The target was a sulfurtransferase TusA family protein from Halocatena marina.

Target sequence: MTTHKTAEVLDTTGQNCPMPVVKTKQTIDQLEEGAILEVLATDPGSMSDLAGWAAATSDVELIEQDERSEIFTHYVRKTDS

Starting nanobody, numbered sequentially along the chain: QVQLVESGGGLVQAGGSLRLSCTASGYIDYIARMAWYRQAPGKERELVAAIYSGGNTKYADSVKGRFTISRDNTKNTVSLQMDSLKPEDTAVYYCNALIINRGLPSHEEFWGQGTQVTVSS

Computed backbone of the complex, before any changes:
Amino acid sequence: MTTHKTAEVLDTTGQNCPMPVVKTKQTIDQLEEGAILEVLATDPGSMSDLAGWAAATSDVELIEQDERSEIFTHYVRKTDS
Amino acid sequence: QVQLVESGGGLVQAGGSLRLSCTASGYIDYIARMAWYRQAPGKERELVAAIYSGGNTKYADSVKGRFTISRDNTKNTVSLQMDSLKPEDTAVYYCNALIINRGLPSHEEFWGQGTQVTVSS
Repeated sequence: MTTHKTAEVLDTTGQNCPMPVVKTKQTIDQLEEGAILEVLATDPGSMSDLAGWAAATSDVELIEQDERSEIFTHYVRKTDS
Repeated sequence: QVQLVESGGGLVQAGGSLRLSCTASGYIDYIARMAWYRQAPGKERELVAAIYSGGNTKYADSVKGRFTISRDNTKNTVSLQMDSLKPEDTAVYYCNALIINRGLPSHEEFWGQGTQVTVSS
């Protein structure tokens, strides 16, 4: 299990796509550059949705994604665009 | 340290009912999810039901309409009401909690020891 120092944990468990991406965008917009947001989700669609969103978004970086016990964890860092 | 204590398992005839209970104890900041999993011999552990901090629930297709998960946040207790039980429901049932911490580690998953449910025909 990889552990990152994070600025905030965002709980999107129990919510279906696109809500994990929507909430991630809203939350990370309020964080400082360099901060890492840890996003918890239970919708398996969050894996592809967050990866696609991060790839298309210049001021974020998806550092890692993990799955254990049907909990999906996404680590997103706010970067300078 | 968080501990999960399960109760309510046992032997019941097909068509009968059981109510499982699980209480989380210890220092707890925030419980994002409480759930029941089961594992029958020779099979992988599967999610049976989950309840999230927002109150929404999820059920495996095989138990929909027969099982009901509920949560008492004042006691950090999750219950699983199991009605119309079938021999196929025979398994060890495990309580599971996902807890979010303010420190490190940022989140943790805890499991109970399991309780046997046996449904005879």

Every structure and every effect on binding described here was predicted by computation, and none was measured.

## Round 1: position 52

The nanobody's CDR2 mutation Tyr52Leu was predicted to be severely damaging. Tyr52 had rested against the target's Thr13, Gly14 and Thr42, whereas the leucine variant could not be placed reliably on the target. Glycine leaves the backbone exposed, and a flat ring probably covered this patch better than a branched aliphatic side chain.

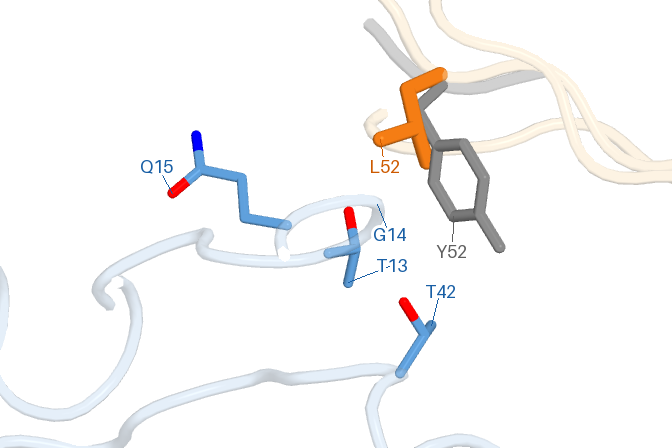
Tyr52Leu, overlaid on the earlier pose near Thr13, Gly14 and Thr42, with the old side chain gray, the new one orange and target residues blue. Dashes in these pictures mark polar contacts in a single prediction; the text goes by what most predictions agree on, which may be fewer bonds.

## Round 2: positions 32, 52, 107 and 109

Together, Ala32Asn, Tyr52Ser, His107Gln and Glu109Trp ranked far lower than the starting design. In CDR3, His107 had hydrogen-bonded to the target's Glu38 and leaned on its Leu40, while Glu109 had bonded to its Ser69. These residues changed along with the CDR2 ring, and the resulting pose was too uncertain to apportion blame.

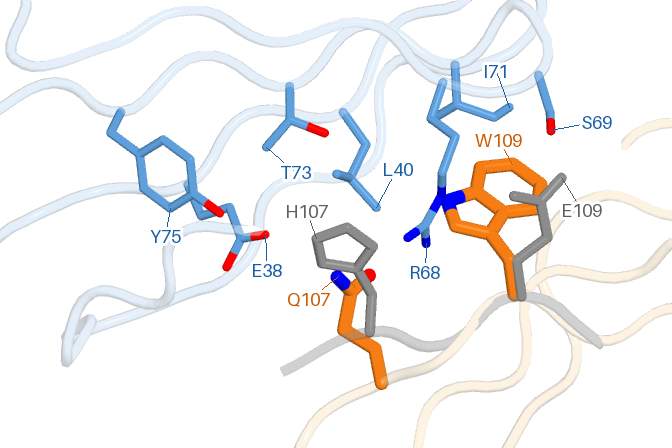
His107Gln and Glu109Trp, overlaid on the earlier pose near target Glu38, Leu40, Ser69 and Ile71.

## Round 3: positions 32, 52, 98 and 106

The combination of Ala32Gln, Tyr52Thr, Leu98Val and Ser106Gly was greatly inferior by the score. Valine shortened a CDR3 side chain that had reached the target's Ile71, glycine removed the hydroxyl of a serine bonded to its Glu38, and position 52 again lost its ring. Any of these could have mattered, as no dependable complex emerged.

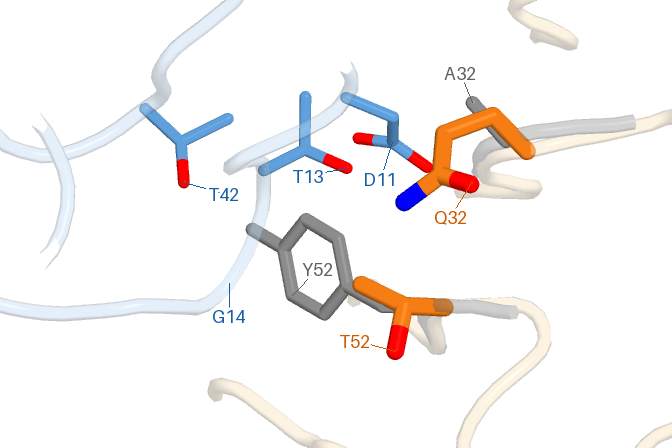
Tyr52Thr and Ala32Gln, overlaid on the earlier pose near target Asp11, Thr13, Gly14 and Thr42.

## Round 4: positions 32 and 53

With Ala32Ser and Ser53Arg, the nanobody ranked lower. Ala32 in CDR1 had only grazed the target's Asp11 and Thr13, but Ser53 in CDR2 had hydrogen-bonded to Asp11. Arginine complements aspartate in charge, yet may have been too long for a place occupied by serine. The uncertain pose left that idea untested.

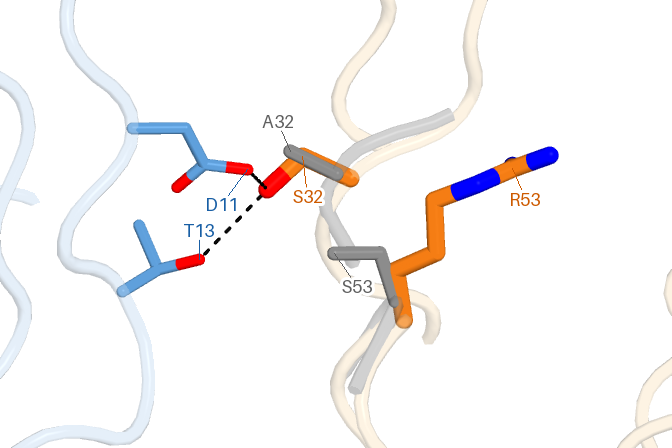
Ala32Ser and Ser53Arg beside target Asp11 and Thr13.

## Round 5: positions 32, 52, 56 and 109

Ala32Ile, Tyr52Asn, Asn56His and Glu109Gly were jointly predicted to be very damaging. Asn56 in CDR2 had hydrogen-bonded to the backbone of the target's Gly14, next to the Tyr52 ring. Both supports for that target loop were replaced, as was the glutamate bonded to Ser69, and the variant had no well-defined position on the target.

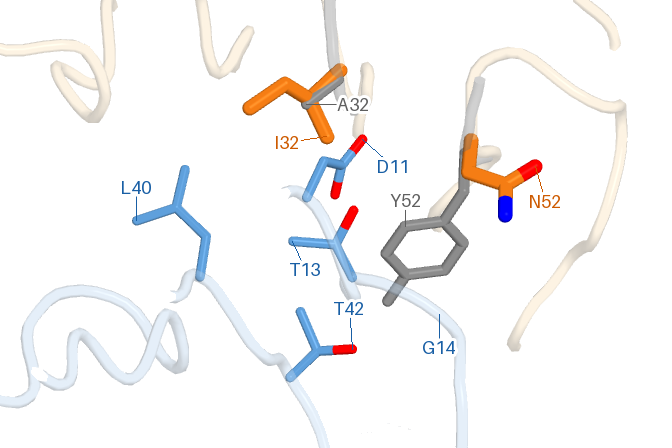
Tyr52Asn and Ala32Ile, overlaid on the earlier pose near target Asp11, Thr13, Gly14 and Thr42.

## Round 6: position 106

On its own, Ser106Gln ranked far lower. The serine had hydrogen-bonded to the target's Glu38, and the glutamine variant could not be docked with confidence. Glutamine can also donate a hydrogen bond, so its greater length or its effect on the shape of CDR3 was a likelier problem than its polarity.

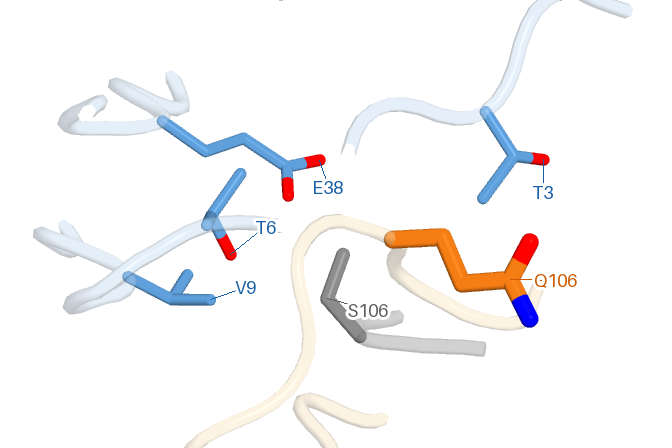
Ser106Gln, overlaid on the earlier pose near target Thr6, Val9 and Glu38.

## Round 7: positions 30 and 32

The CDR1 pair Tyr30Lys and Ala32Ser was inferior by the score. Tyr30 had both hydrogen-bonded to the target's Asp11 and lain against it. Lysine offered an opposite charge but lacked the ring's rigid surface, a possible reason for the decline, although the pose was unreliable and neither mutation was isolated.

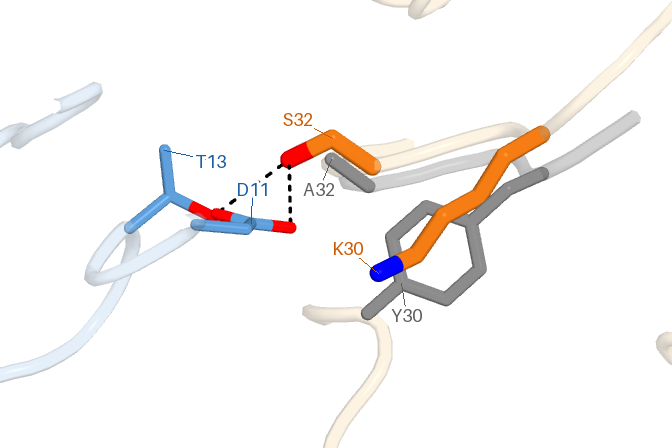
Ala32Ser and Tyr30Lys beside target Asp11 and Thr13.

## Round 8: positions 30, 32, 52 and 100

A variant carrying Tyr30Lys, Ala32Ser, Tyr52His and Ile100Thr also ranked below the starting design. Ile100 in CDR3 had nestled against the target's Val9, Asp11 and Leu40, a partly hydrophobic site that the smaller, polar threonine would be expected to fill less well. Histidine kept a ring at position 52, but no trustworthy pose showed how it lay.

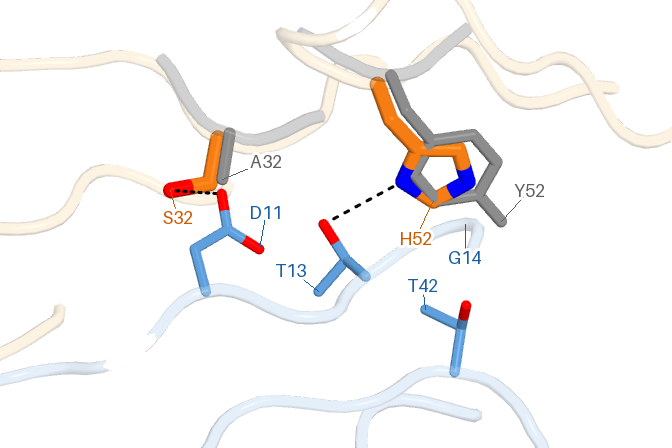
Tyr52His and Ala32Ser beside target Asp11, Thr13, Gly14 and Thr42.

## Round 9: position 32

Ala32His alone was predicted to be strongly damaging. The alanine had made only glancing contact with the target's Asp11 and Thr13, yet its replacement left the binding arrangement unresolved. The small gap there probably could not accommodate a ring.

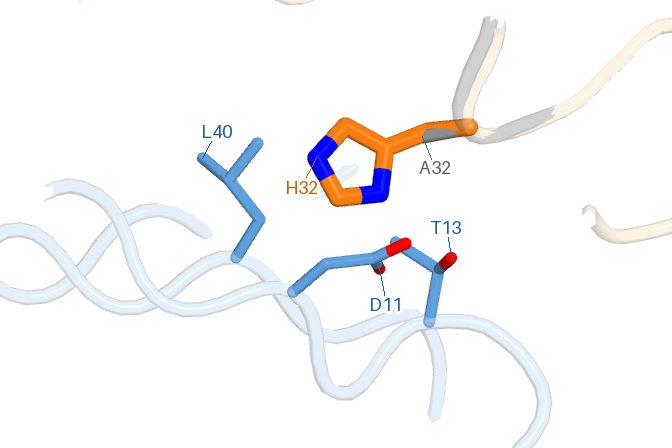
Ala32His, overlaid on the earlier pose near target Asp11, Thr13 and Leu40.

## Round 10: positions 52 and 100

Pairing Tyr52Thr with Ile100His gave a design that was far inferior by the score. It gave up the ring over the target's Thr13 and Gly14 and the aliphatic side chain against its Val9 and Leu40, and no convincing complex was modelled. The starting nanobody remained the best design so far.

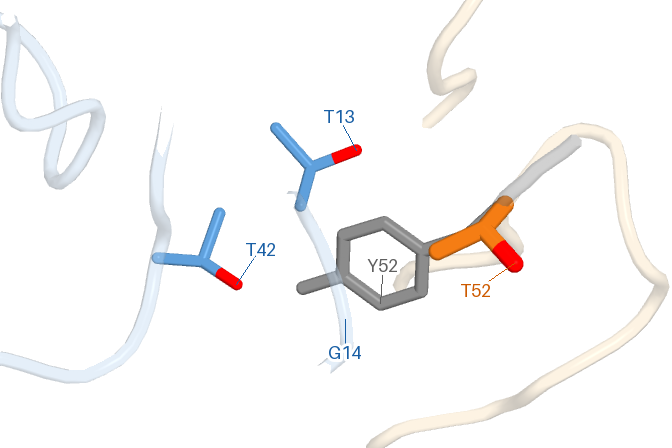
Tyr52Thr, overlaid on the earlier pose near target Thr13, Gly14 and Thr42.

## Round 11: positions 33 and 109

Arg33Phe and Glu109Met together were predicted to be advantageous, and this became the best design so far. In CDR1, Phe33 kept the arginine's contact with the target's Ile71 and also reached Thr13. Met109 exchanged the glutamate's hydrogen bond to Ser69 for contact with Ile71.

Elsewhere, framework Tyr37 lost its bond to the target's Ser69 backbone, and Tyr52 lost touch with Thr42. Better nonpolar cover for Ile71 may have outweighed these losses, though neither mutation could be credited alone.

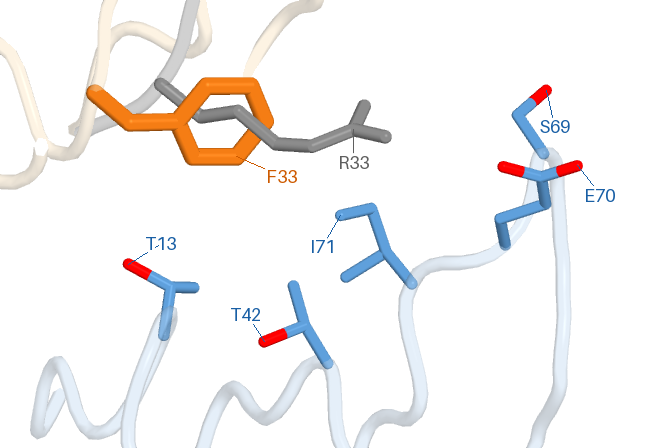
Arg33Phe beside target Thr13, Ser69 and Ile71.

## Round 12: positions 32 and 33

Ala32Ser with the reversion Phe33Arg ranked lower than the round 11 design. Ser32 hydrogen-bonded to the target's Asp11 and Thr13, while Arg33 bonded to the Ser69 backbone and still met Ile71, though not Thr13. The nanobody's Tyr37 gained a bond to Glu70, and its Tyr52 regained Thr42. These richer contacts did not explain the decline, and the pair was set aside.

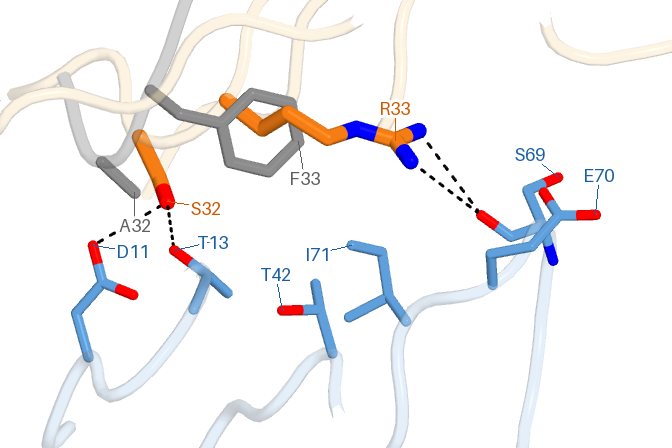
Phe33Arg and Ala32Ser beside target Asp11, Thr13, Ser69 and Ile71.

## Round 13: positions 29, 33, 58 and 109

Asp29Ser, Phe33Arg, Lys58Asn and Met109Glu were together inferior by the score to the round 11 design. Positions 29 and 58 had no lasting contact with the target before or after. Arg33 only brushed the target's Ile71, and Glu109 left it to bond with Ser69, so uncovering that isoleucine was a plausible cause.

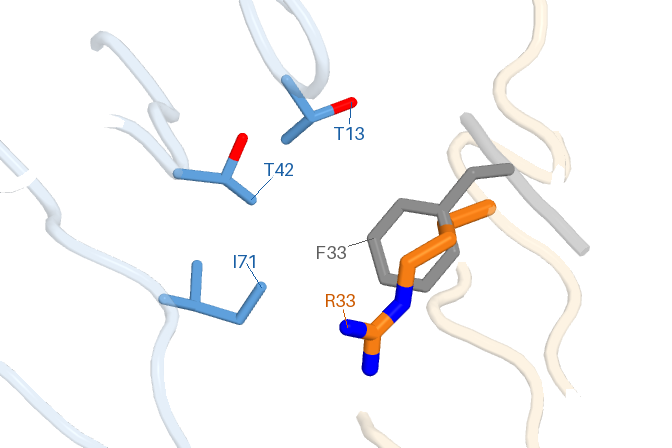
Phe33Arg beside target Thr13, Thr42 and Ile71.

## Round 14: position 52

The single mutation Tyr52Phe ranked higher and joined Phe33 and Met109 in the best design so far. Both rings lay against the target's Thr13 and Gly14, so the contacts did not explain the gain. The tyrosine hydroxyl had no steady hydrogen-bond partner on the target, and removing it may have spared the cost of stripping away its water.

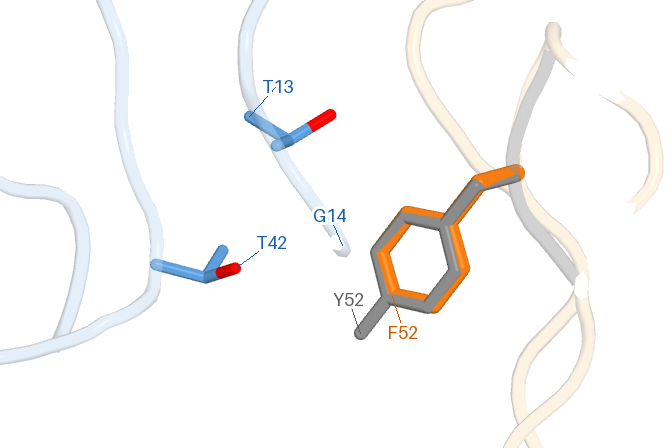
Tyr52Phe beside target Thr13, Gly14 and Thr42.

## Round 15: positions 32, 33, 103 and 109

Ala32Ser, Phe33Arg, Gly103Arg and Met109Phe proved superior by the score, and all four were carried forward. Ser32 hydrogen-bonded to the target's Asp11 and Thr13, and Arg33 bonded to the Ser69 backbone while touching Ile71. Phe109 spread across Arg68, Ser69 and Ile71, where methionine had met only Ile71. Position 103 in CDR3 still made no persistent contact.

The nanobody's Tyr37 gained bonds to the target's Ser69 backbone and Glu70, and settled against the latter, while Ser53 and Ser106 lost their bonds to Asp11 and Glu38. Because Ser32 and Arg33 had ranked lower in round 12, their setting evidently mattered. The broad Phe109 ring was an attractive explanation, but Phe52 and Arg103 also distinguished the two designs.

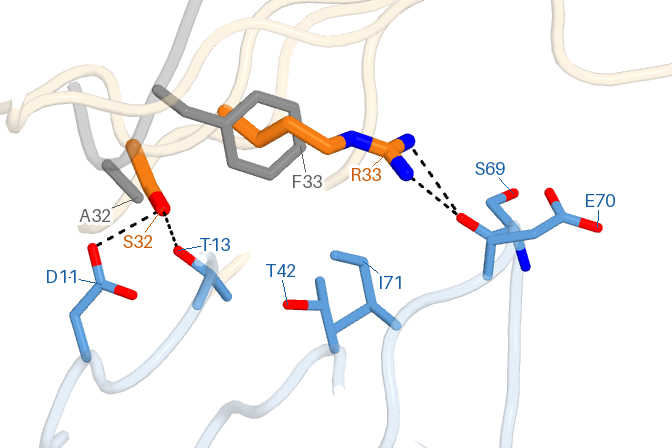
Phe33Arg and Ala32Ser beside target Asp11, Thr13, Ser69, Glu70 and Ile71.

## Round 16: position 98

Leu98Met was predicted to be highly damaging relative to the round 15 design. Methionine kept the leucine's contact with the target's Ile71 and added Leu40, so no lost contact accounted for the result. The compact, branched leucine may simply have fitted better than a longer, more flexible chain.

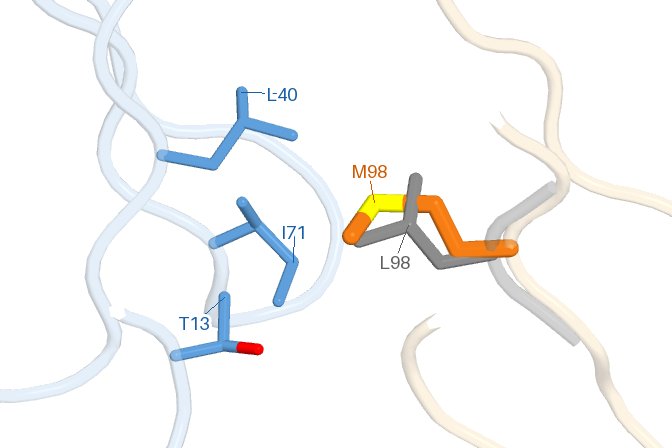
Leu98Met beside target Thr13, Leu40 and Ile71.

## Round 17: positions 53 and 100

With Ser53Asn and Ile100Pro, the design ranked far lower, and its placement became uncertain. Ser53 had by then only skimmed the target's Asp11, whereas Ile100 had still covered Val9, Asp11 and Leu40. Proline shortens that reach and constrains the backbone, which made it the likelier, though unproven, cause.

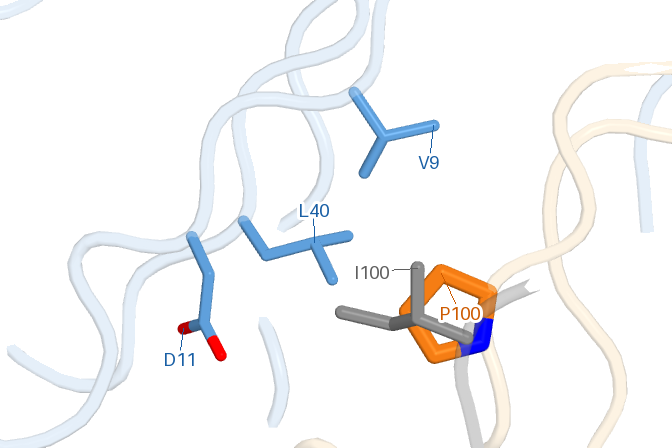
Ile100Pro beside target Val9, Asp11 and Leu40.

## Round 18: positions 31, 52, 56 and 109

The set Ile31Leu, Phe52Tyr, Asn56Ser and Phe109Glu was much inferior by the score. Position 31 in CDR1 stayed out of steady contact, and Tyr52 met the same target residues as the phenylalanine. Ser56 lost the asparagine's bond to the target's Gly14 backbone and scarcely reached that residue. Glu109 bonded to Ser69 and touched Ile71 but gave up Arg68. Although the nanobody's Leu98 gained contact with Leu40, the losses at positions 56 and 109 probably counted for more.

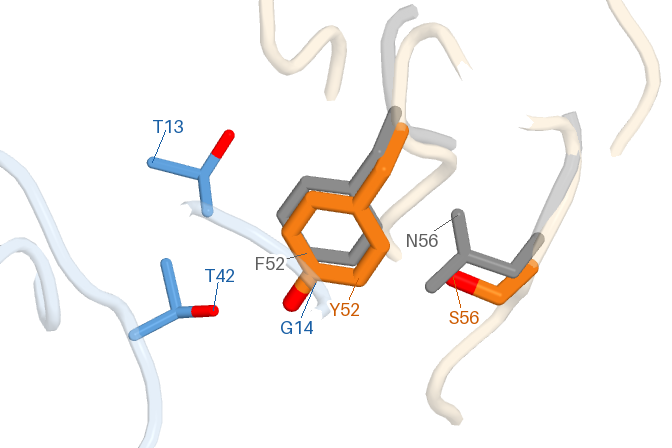
Phe52Tyr and Asn56Ser beside target Thr13, Gly14 and Thr42.

## The resulting design

The round 15 design was the best overall and ranked far higher than the start, with moderate confidence in its predicted interface. Its net mutations were Ala32Ser, Tyr52Phe, Gly103Arg and Glu109Phe.

Final sequence: QVQLVESGGGLVQAGGSLRLSCTASGYIDYISRMAWYRQAPGKERELVAAIFSGGNTKYADSVKGRFTISRDNTKNTVSLQMDSLKPEDTAVYYCNALIINRRLPSHEFFWGQGTQVTVSS

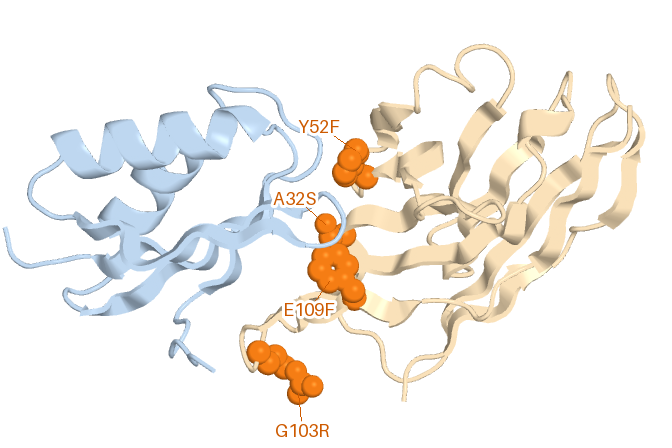
The whole final complex, with the target pale blue, the nanobody pale orange and the side chains that differ from the start as orange spheres.

Around the target's Asp11, Thr13 and Gly14, the predictions favored phenylalanine at nanobody position 52, supported by hydrogen bonds from Tyr30, a small Ser32 and Asn56. Around the target's Ile71, they favored nonpolar cover from Leu98 and Phe109, with Arg33 and Tyr37 bonding to the adjoining Ser69 and Glu70 loop. The nanobody's aliphatic Ile100 covered Val9 and Leu40, and its His107 bonded to Glu38. At the margins, Pro105 rested on the target's Thr6 to Glu8, and framework Leu47 on Glu70.

Single mutations argued against leucine at position 52, histidine at 32, methionine at 98 and glutamine at 106. Combined mutations suggested, less firmly, avoiding polar residues or proline at 100, a return to glutamate at 109, and long basic side chains next to the target's Asp11. Overall, the predictions favored side chains of closely matched size and shape, and additional contacts alone did not ensure a higher rank.